Tuning an antibody Fv against a Streptomycetaceae UPF0033 protein

The starting design was an antibody Fv whose loops lay across a patch of helices and loops on its target, a UPF0033 domain-containing protein from Streptomycetaceae.

Starting design: VH: EVQLVQSGAEVKKPGSSVKVSCKASGGTFKIHAFSWVRQAPGQGLEWMGAISPLVGKPNYAQKFQGRVTITADESTSTAYMELSSLRSEDTAVYYCARSLFFSSALDYWGQGTLVTVSS VL: NFMLTQPHSVSESPGKTVTISCTRSSGSIGLYYAQWYQQRPGSAPTTVIYESSNRPSGVPDRFSGSIDSSSNSASLTISGLKTEDEADYYCQSLDSGKLSRVFGGGTKLTVL

Target: MTAAGEADITVDGTGLLCVTLLLGLRAAIEDAAPGTHVHVMATDPAAPLDLPAWCHMTGHHYLGPVPNTAEPPVYALRLTTDARPTHPDAPWHTTEPSAGRREFT

A model of the two together, with the target as the first chain:
């Protein structure tokens, strides 16, 4: 009831493919603090494949499907401190560390 | 750069099995999806199935359910497709192809592996 | 289950524009996107359009993709045709209910 069952942010990806719902997810969490619990409503059957992959790529924690959700299915994740940023228009791509970023430090 | 290199051509008898390999380099293997697509001589492309190595569960086209096995070996960055109970109609070029996520476009393709099934 | 229907062949002269259609028999093509692949003779396919209208790096801007929701179709348009564009072209869309991909039958483009 606790970790996966409560959300600070809910993202409505109903009727969207994962590549499209990730745009909404990225926008919704842009200013959210680490530790924020996020629920993603997703009807794409690829969600349990693509959401864990995105979380692994970014460093966010994939918590899995929220119990007793099916219309629509809901998937939970938790934001992390050192997540890798993604491109605003292509959230399935991380922004590669660049020479410019290193040069600022 | 991302590169998918497949195993060499094979000649098989009807009723046998074939296992084709697809070694990926230049990317992060486990977070992507790997599809197998075949093309019979003079015919179009036909999707057979895919695997997401991170999740570890393959998905198969209904036509191939029960005959195809798709696996991935993360330690060697290699995807495999095994097709059993071969028939002459299975003569085709077999491609592996990668997508960033399961639901995204196939962005890199292997060179293809010709499998010939003849008696 | 759905089908993607493409014309079997199209032809056009160098410098002209060709449009290849891809009609989805059920389910909205706008929701599921269309991908376009080019296959030159003897070669593996390569991606020329992803997510209905986007070009991968290295694909010339004379390749474009669009969706027409009213006809439930995707289109690949190639302007300024070059002889090197002579290839087979496949559209592809998702069958999300079955976690699978469906290809169209392919279109042979001849550049005369």

H: and L: mark the binder's heavy and light chains, and unprefixed residues belong to the target. Numbering is sequential along each chain. Every structure and effect on binding here was a computer prediction, not a measurement.

In CDR-H3, H:Phe101 rested against Leu22, Asp50, Ala53, Trp54 and Trp92, while H:Ser103 and the backbone of H:Phe102 hydrogen-bonded to Asp50. CDR-H1 and CDR-H2 lined the helix from Leu49 to Met57. The light chain reached Leu17, Val19, Thr20, Pro45, Ala46 and Trp92.

The first candidate, H:F101I with L:G97V, was predicted to bind far worse than the starting design, which remained the incumbent. No reliable pose emerged, so the new contacts are unknown. Losing the ring at H:101 may have unseated the loop, or valine may have strained CDR-L3 near Pro45.

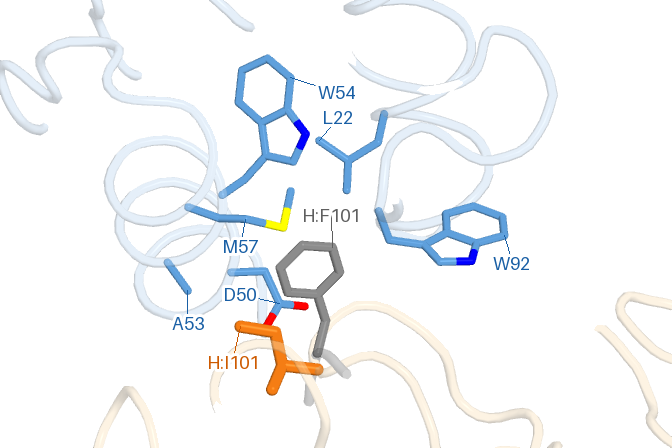
H:F101I near Leu22, Asp50, Trp54 and Trp92, with the old side chain gray, the new one orange and target residues blue. Each close-up shows one of several predicted models, with close polar atoms joined by dashes; the text goes by what most predictions agree on, which may be fewer bonds.

Relative to the incumbent, H:I31V made the modelled interaction neither stronger nor weaker, and was not kept. Valine, one carbon shorter, held on to His56 but no longer reached Met57, suggesting that this reach mattered little.

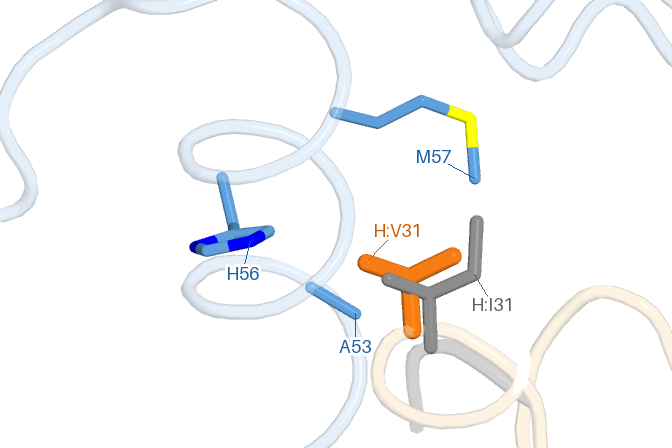
H:I31V beside Ala53, His56 and Met57.

The H:S103Y candidate was expected to bind far more tightly, and became the incumbent. Serine's hydrogen bond to Asp50 gave way to one from tyrosine to Asp44, and the ring settled against Leu17, Cys18 and Val19. Tyrosine probably suited the spot because it could cover a nonpolar patch while offering its hydroxyl to a carboxylate. The pose also shifted: H:Arg98 formed a salt bridge with Glu103, H:Ala105 met Phe104 and L:Tyr33 met Trp92, while H:Phe102 left Leu49.

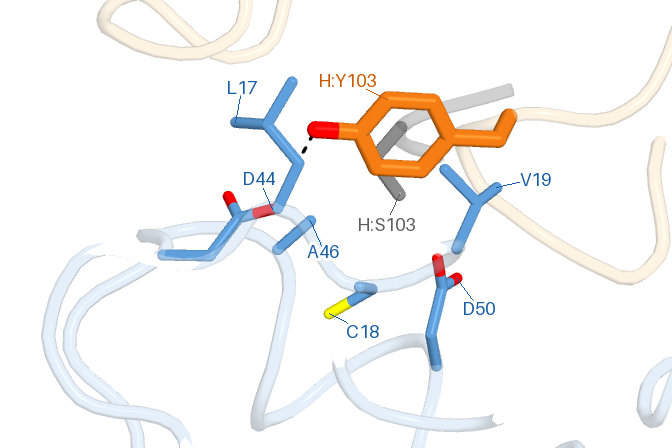
H:S103Y with Leu17, Cys18, Val19, Asp44 and Asp50.

The binder bearing H:L54F, H:F102H and L:Y50L was predicted to underperform the incumbent by a wide margin. H:Phe54 added Tyr62 to the existing Pro52 contact, and H:His102 added a hydrogen bond to Asp50, but framework position L:50 lost Phe104. In the shifted pose, H:Tyr103 gave up Leu17, Cys18 and its Asp44 bond, leaning on Asp50 instead. That displacement may have outweighed the gains, though no single substitution could be blamed.

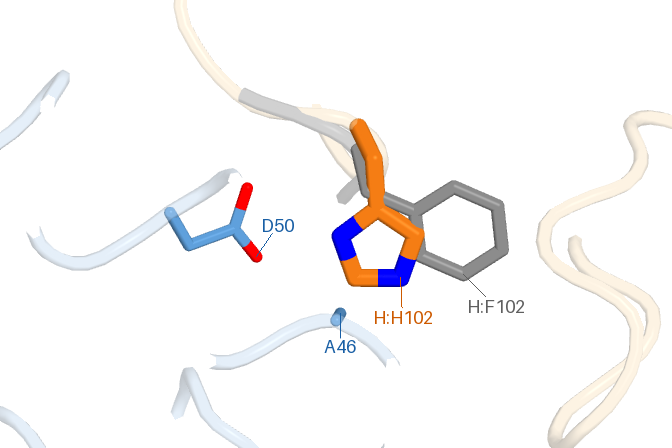
H:F102H next to Ala46 and Asp50.

With H:K30I, H:L54I and H:F101G in place, the binder outperformed the incumbent in the prediction, and all three were carried forward. H:Ile30 lay against His56, where lysine had made no lasting contact, and H:Ile54 touched His56 as well as Pro52. Glycine surrendered nearly all the ring's contacts with Asp50, Ala53, Trp54, Met57 and Trp92. The Fv resettled, bringing H:Leu100 onto Trp92 and H:Ile31 onto Met57, while the heavy chain released Glu103 and Phe104. Better nonpolar cover around His56 and a more flexible CDR-H3 were both plausible contributors.

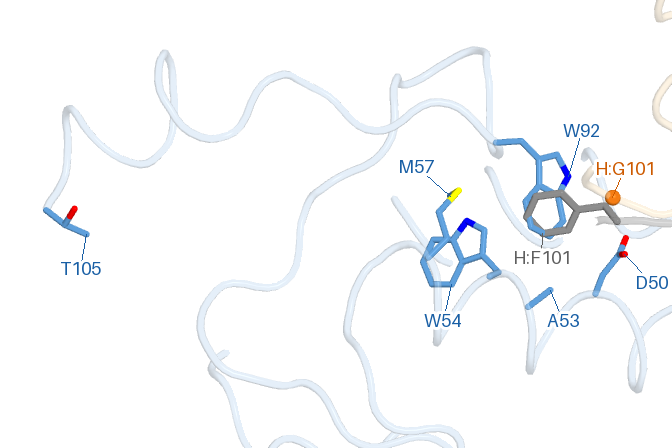
H:F101G among Asp50, Ala53, Trp54, Met57 and Trp92.

What L:Y33F and L:S100A produced was essentially unaltered predicted binding, so the pair was set aside. The ring at L:33 touched Val19 with or without its hydroxyl, and neither serine nor alanine at L:100 engaged the target consistently.

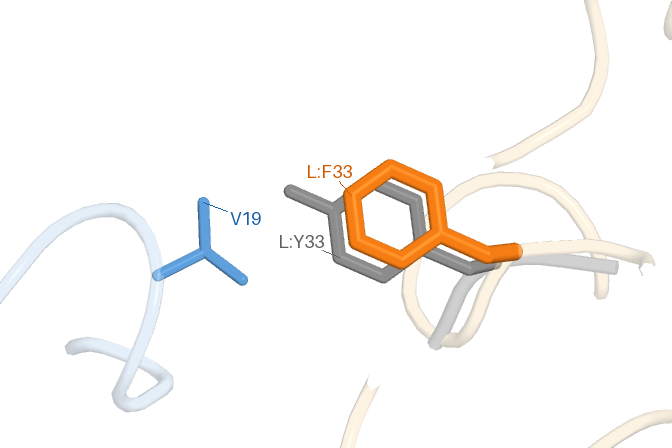
L:Y33F beside Val19.

The candidate combining L:Y33F with L:L94V was computed to bind better, and took over as incumbent. The contacts did not explain why: L:Phe33 again kept Val19, and position L:94 had no stable target contact before or after. Comparison with the previous candidate hinted at an indirect effect of valine on CDR-L3, but it was never tried alone.

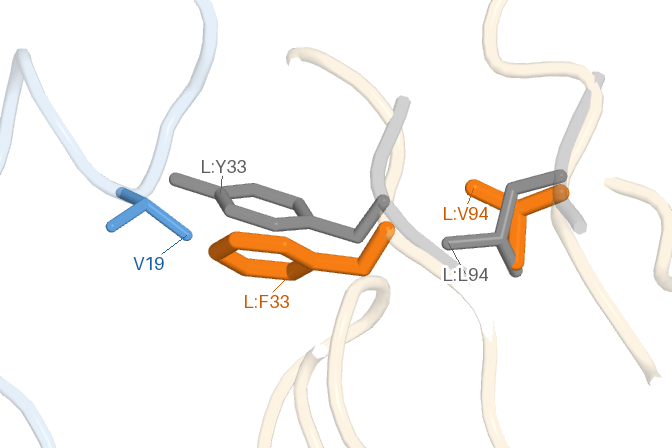
L:Y33F and L:L94V, shown with Val19.

Relative to the incumbent, H:G101F with L:G97S made the predicted interaction weaker. The restored ring regained its contacts from Asp50 to Met57 and with Trp92, which L:Phe33 and L:Glu51 also engaged. However, H:Ile30 lost His56, H:Ile31 lost Met57 and H:Leu100 lost Trp92. L:Ser97 only grazed Pro45, as glycine had. The bulky ring may have made its contacts at its neighbours' expense.

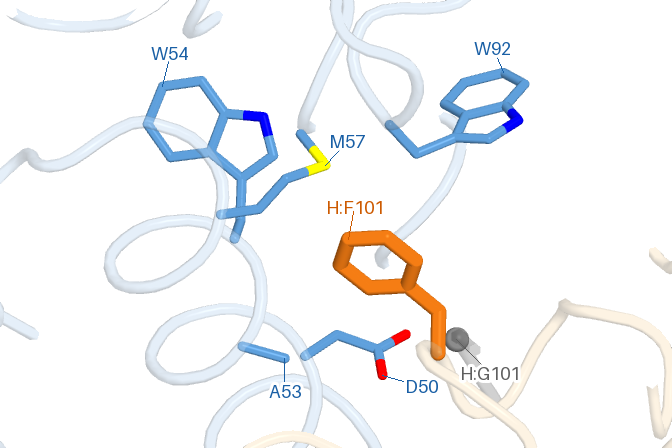
H:G101F with Asp50, Ala53, Trp54, Met57 and Trp92.

The candidate carrying H:G101F and H:Y103R was expected to bind far more weakly than the incumbent. Phenylalanine returned to the same site. Arginine formed a salt bridge with Asp44 and kept Leu17, but abandoned Cys18 and Val19. A charge pair seemed a poor exchange for tyrosine's flat ring, although the two substitutions' effects could not be separated.

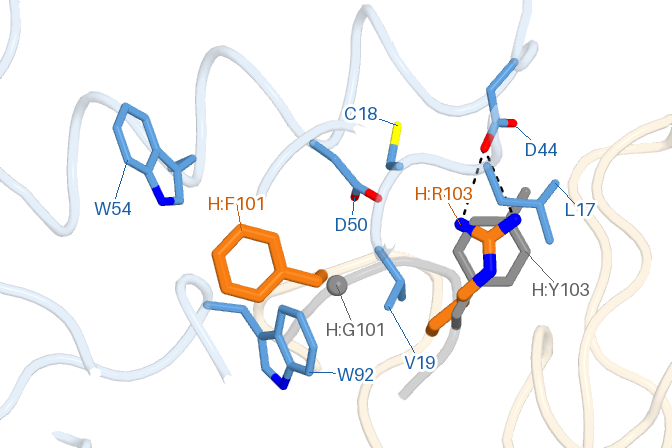
H:Y103R and H:G101F near Leu17, Cys18, Val19, Asp44, Asp50 and Trp92.

The binder bearing L:S96M was predicted to perform like the incumbent, and was not adopted. Methionine lay against Leu17, Asp44 and Pro45, which serine had only brushed. The cost of ordering a flexible side chain may have cancelled the extra packing.

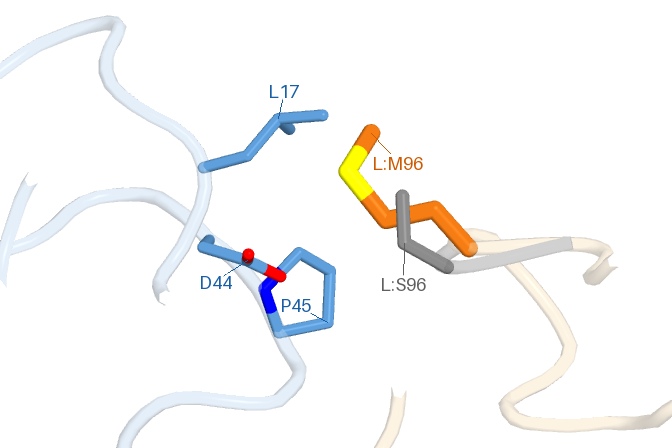
L:S96M beside Leu17, Asp44 and Pro45.

With H:H32F, H:G101F and L:L31K in place, the modelled binder underperformed the incumbent. Position H:32 still had no firm contact, and L:Lys31 merely skimmed Leu17 and Val19. H:Phe101 refilled its old site, the light chain gained Trp92 and H:Thr28 reached His56. Meanwhile, H:Ile30 and H:Ile54 came off His56 and H:Ile31 left Met57, again suggesting competition between the ring and the isoleucines' hold on the helix.

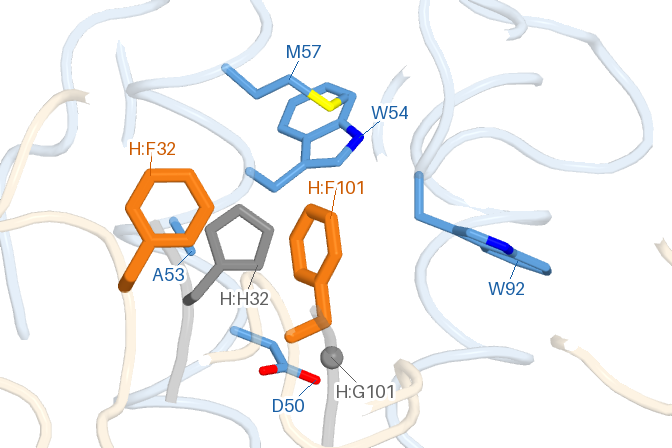
H:G101F and H:H32F with Asp50, Ala53, Trp54, Met57 and Trp92.

What L:S96P produced was much the same computed binding, leaving the incumbent in place. Proline stayed at the fringe of Asp44 and Pro45 and lost serine's faint touch on Leu17, while H:Ile54 picked up Ala53. With serine, methionine and proline faring alike, this position appeared tolerant.

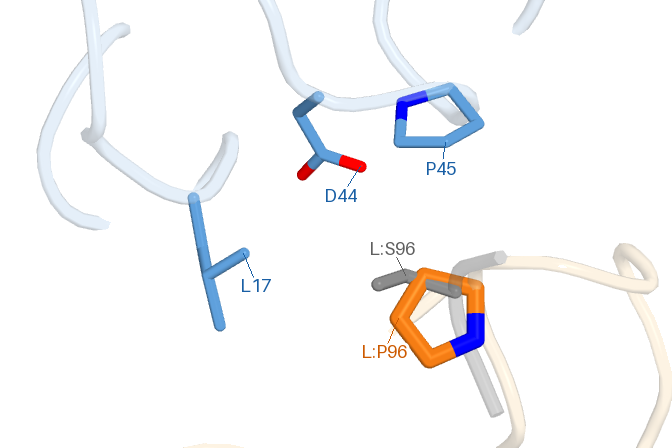
L:S96P near Leu17, Asp44 and Pro45.

The H:F102N candidate was predicted to bind far worse than the incumbent. Asparagine kept the backbone hydrogen bond to Asp50 and added one from its side chain, but touched Leu49 instead of Ala46. H:Tyr103 slipped from Val19 toward Ala46, and H:Leu100 replaced H:Ile31 on Met57. As in the histidine candidate, extra bonding to Asp50 came with a disturbed tyrosine, so the phenyl ring probably both covered Ala46 and helped position its neighbour.

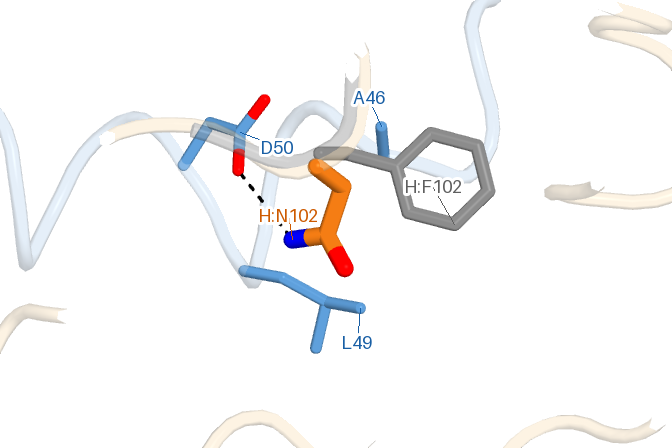
H:F102N with Ala46, Leu49 and Asp50.

Relative to the incumbent, H:I54T made the modelled interaction far weaker. Isoleucine had spanned Pro52 and His56, whereas threonine scarcely reached Pro52. H:Ile31 also lost Met57, though L:Tyr50 gained His93. Threonine shares isoleucine's branching but is smaller and more polar, so the missing nonpolar bulk was the likely cause.

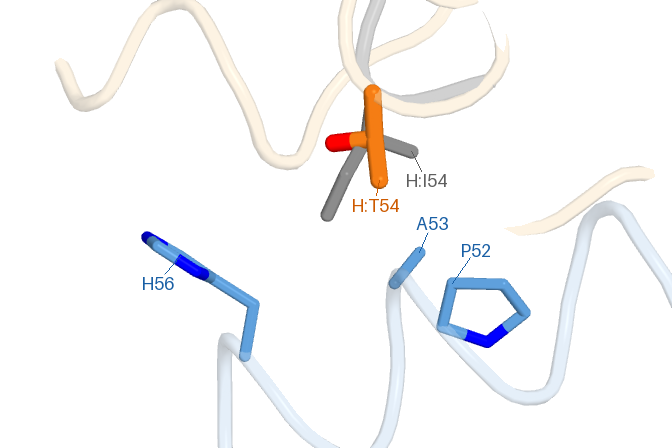
H:I54T beside Pro52, Ala53 and His56.

The candidate with H:I31N and L:S52N was expected to bind far more weakly than the incumbent. H:Asn31 traded packing against His56 and Met57 for a hydrogen bond to His56, and H:Ile54 lost Pro52. Position L:52 made no persistent contact in either form. Since valine had been tolerated at H:31, polarity there was the likelier problem, though the pairing left this unproven.

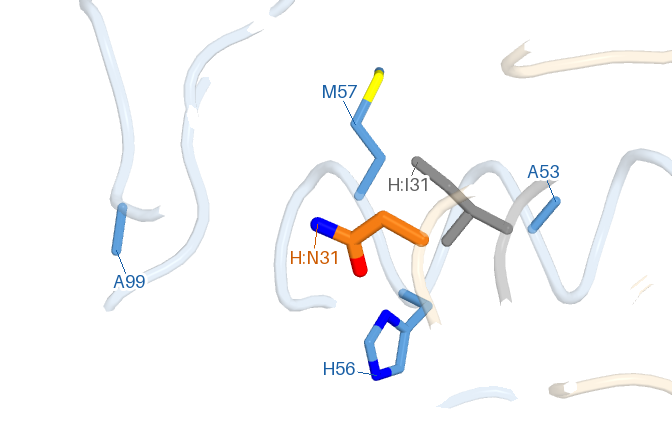
H:I31N near Ala53, His56 and Met57.

The best design overall was the seventh candidate, carrying H:K30I, H:L54I, H:F101G, H:S103Y, L:Y33F and L:L94V. Its interface was modelled with confidence, and it was predicted to bind far better than the starting design.

Final design: VH: EVQLVQSGAEVKKPGSSVKVSCKASGGTFIIHAFSWVRQAPGQGLEWMGAISPIVGKPNYAQKFQGRVTITADESTSTAYMELSSLRSEDTAVYYCARSLGFYSALDYWGQGTLVTVSS VL: NFMLTQPHSVSESPGKTVTISCTRSSGSIGLYFAQWYQQRPGSAPTTVIYESSNRPSGVPDRFSGSIDSSSNSASLTISGLKTEDEADYYCQSVDSGKLSRVFGGGTKLTVL

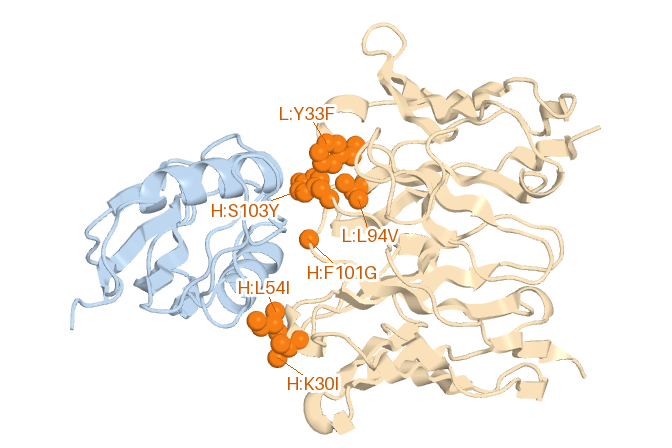
The whole final complex, with the target pale blue, the binder pale orange and side chains that differ from the start as orange spheres.

Against this target, the predictions favored an aromatic pair in CDR-H3: tyrosine at H:103 to cover Leu17, Cys18 and Val19 and bond to Asp44, and phenylalanine at H:102 over Ala46, with its backbone bonded to Asp50. They also favored aliphatic side chains around Pro52 and His56, most clearly isoleucine at H:54, supported by H:Ile31 and H:Ile30. In that setting, glycine at H:101 appeared preferable to phenylalanine, with H:Leu100 covering Trp92, although H:101 was never changed alone. Nonpolar contacts completed the interface: H:Val55 on Leu49, L:Tyr32 on Leu17, L:Phe33 on Val19, and L:Leu99 on Pro45, Ala46 and Leu49.

The predictions argued against trading this packing for polar contacts. Asparagine at H:102 and threonine at H:54 were each very costly alone, and candidates containing H:His102, H:Arg103 or H:Asn31 fared far worse despite a new hydrogen bond or salt bridge.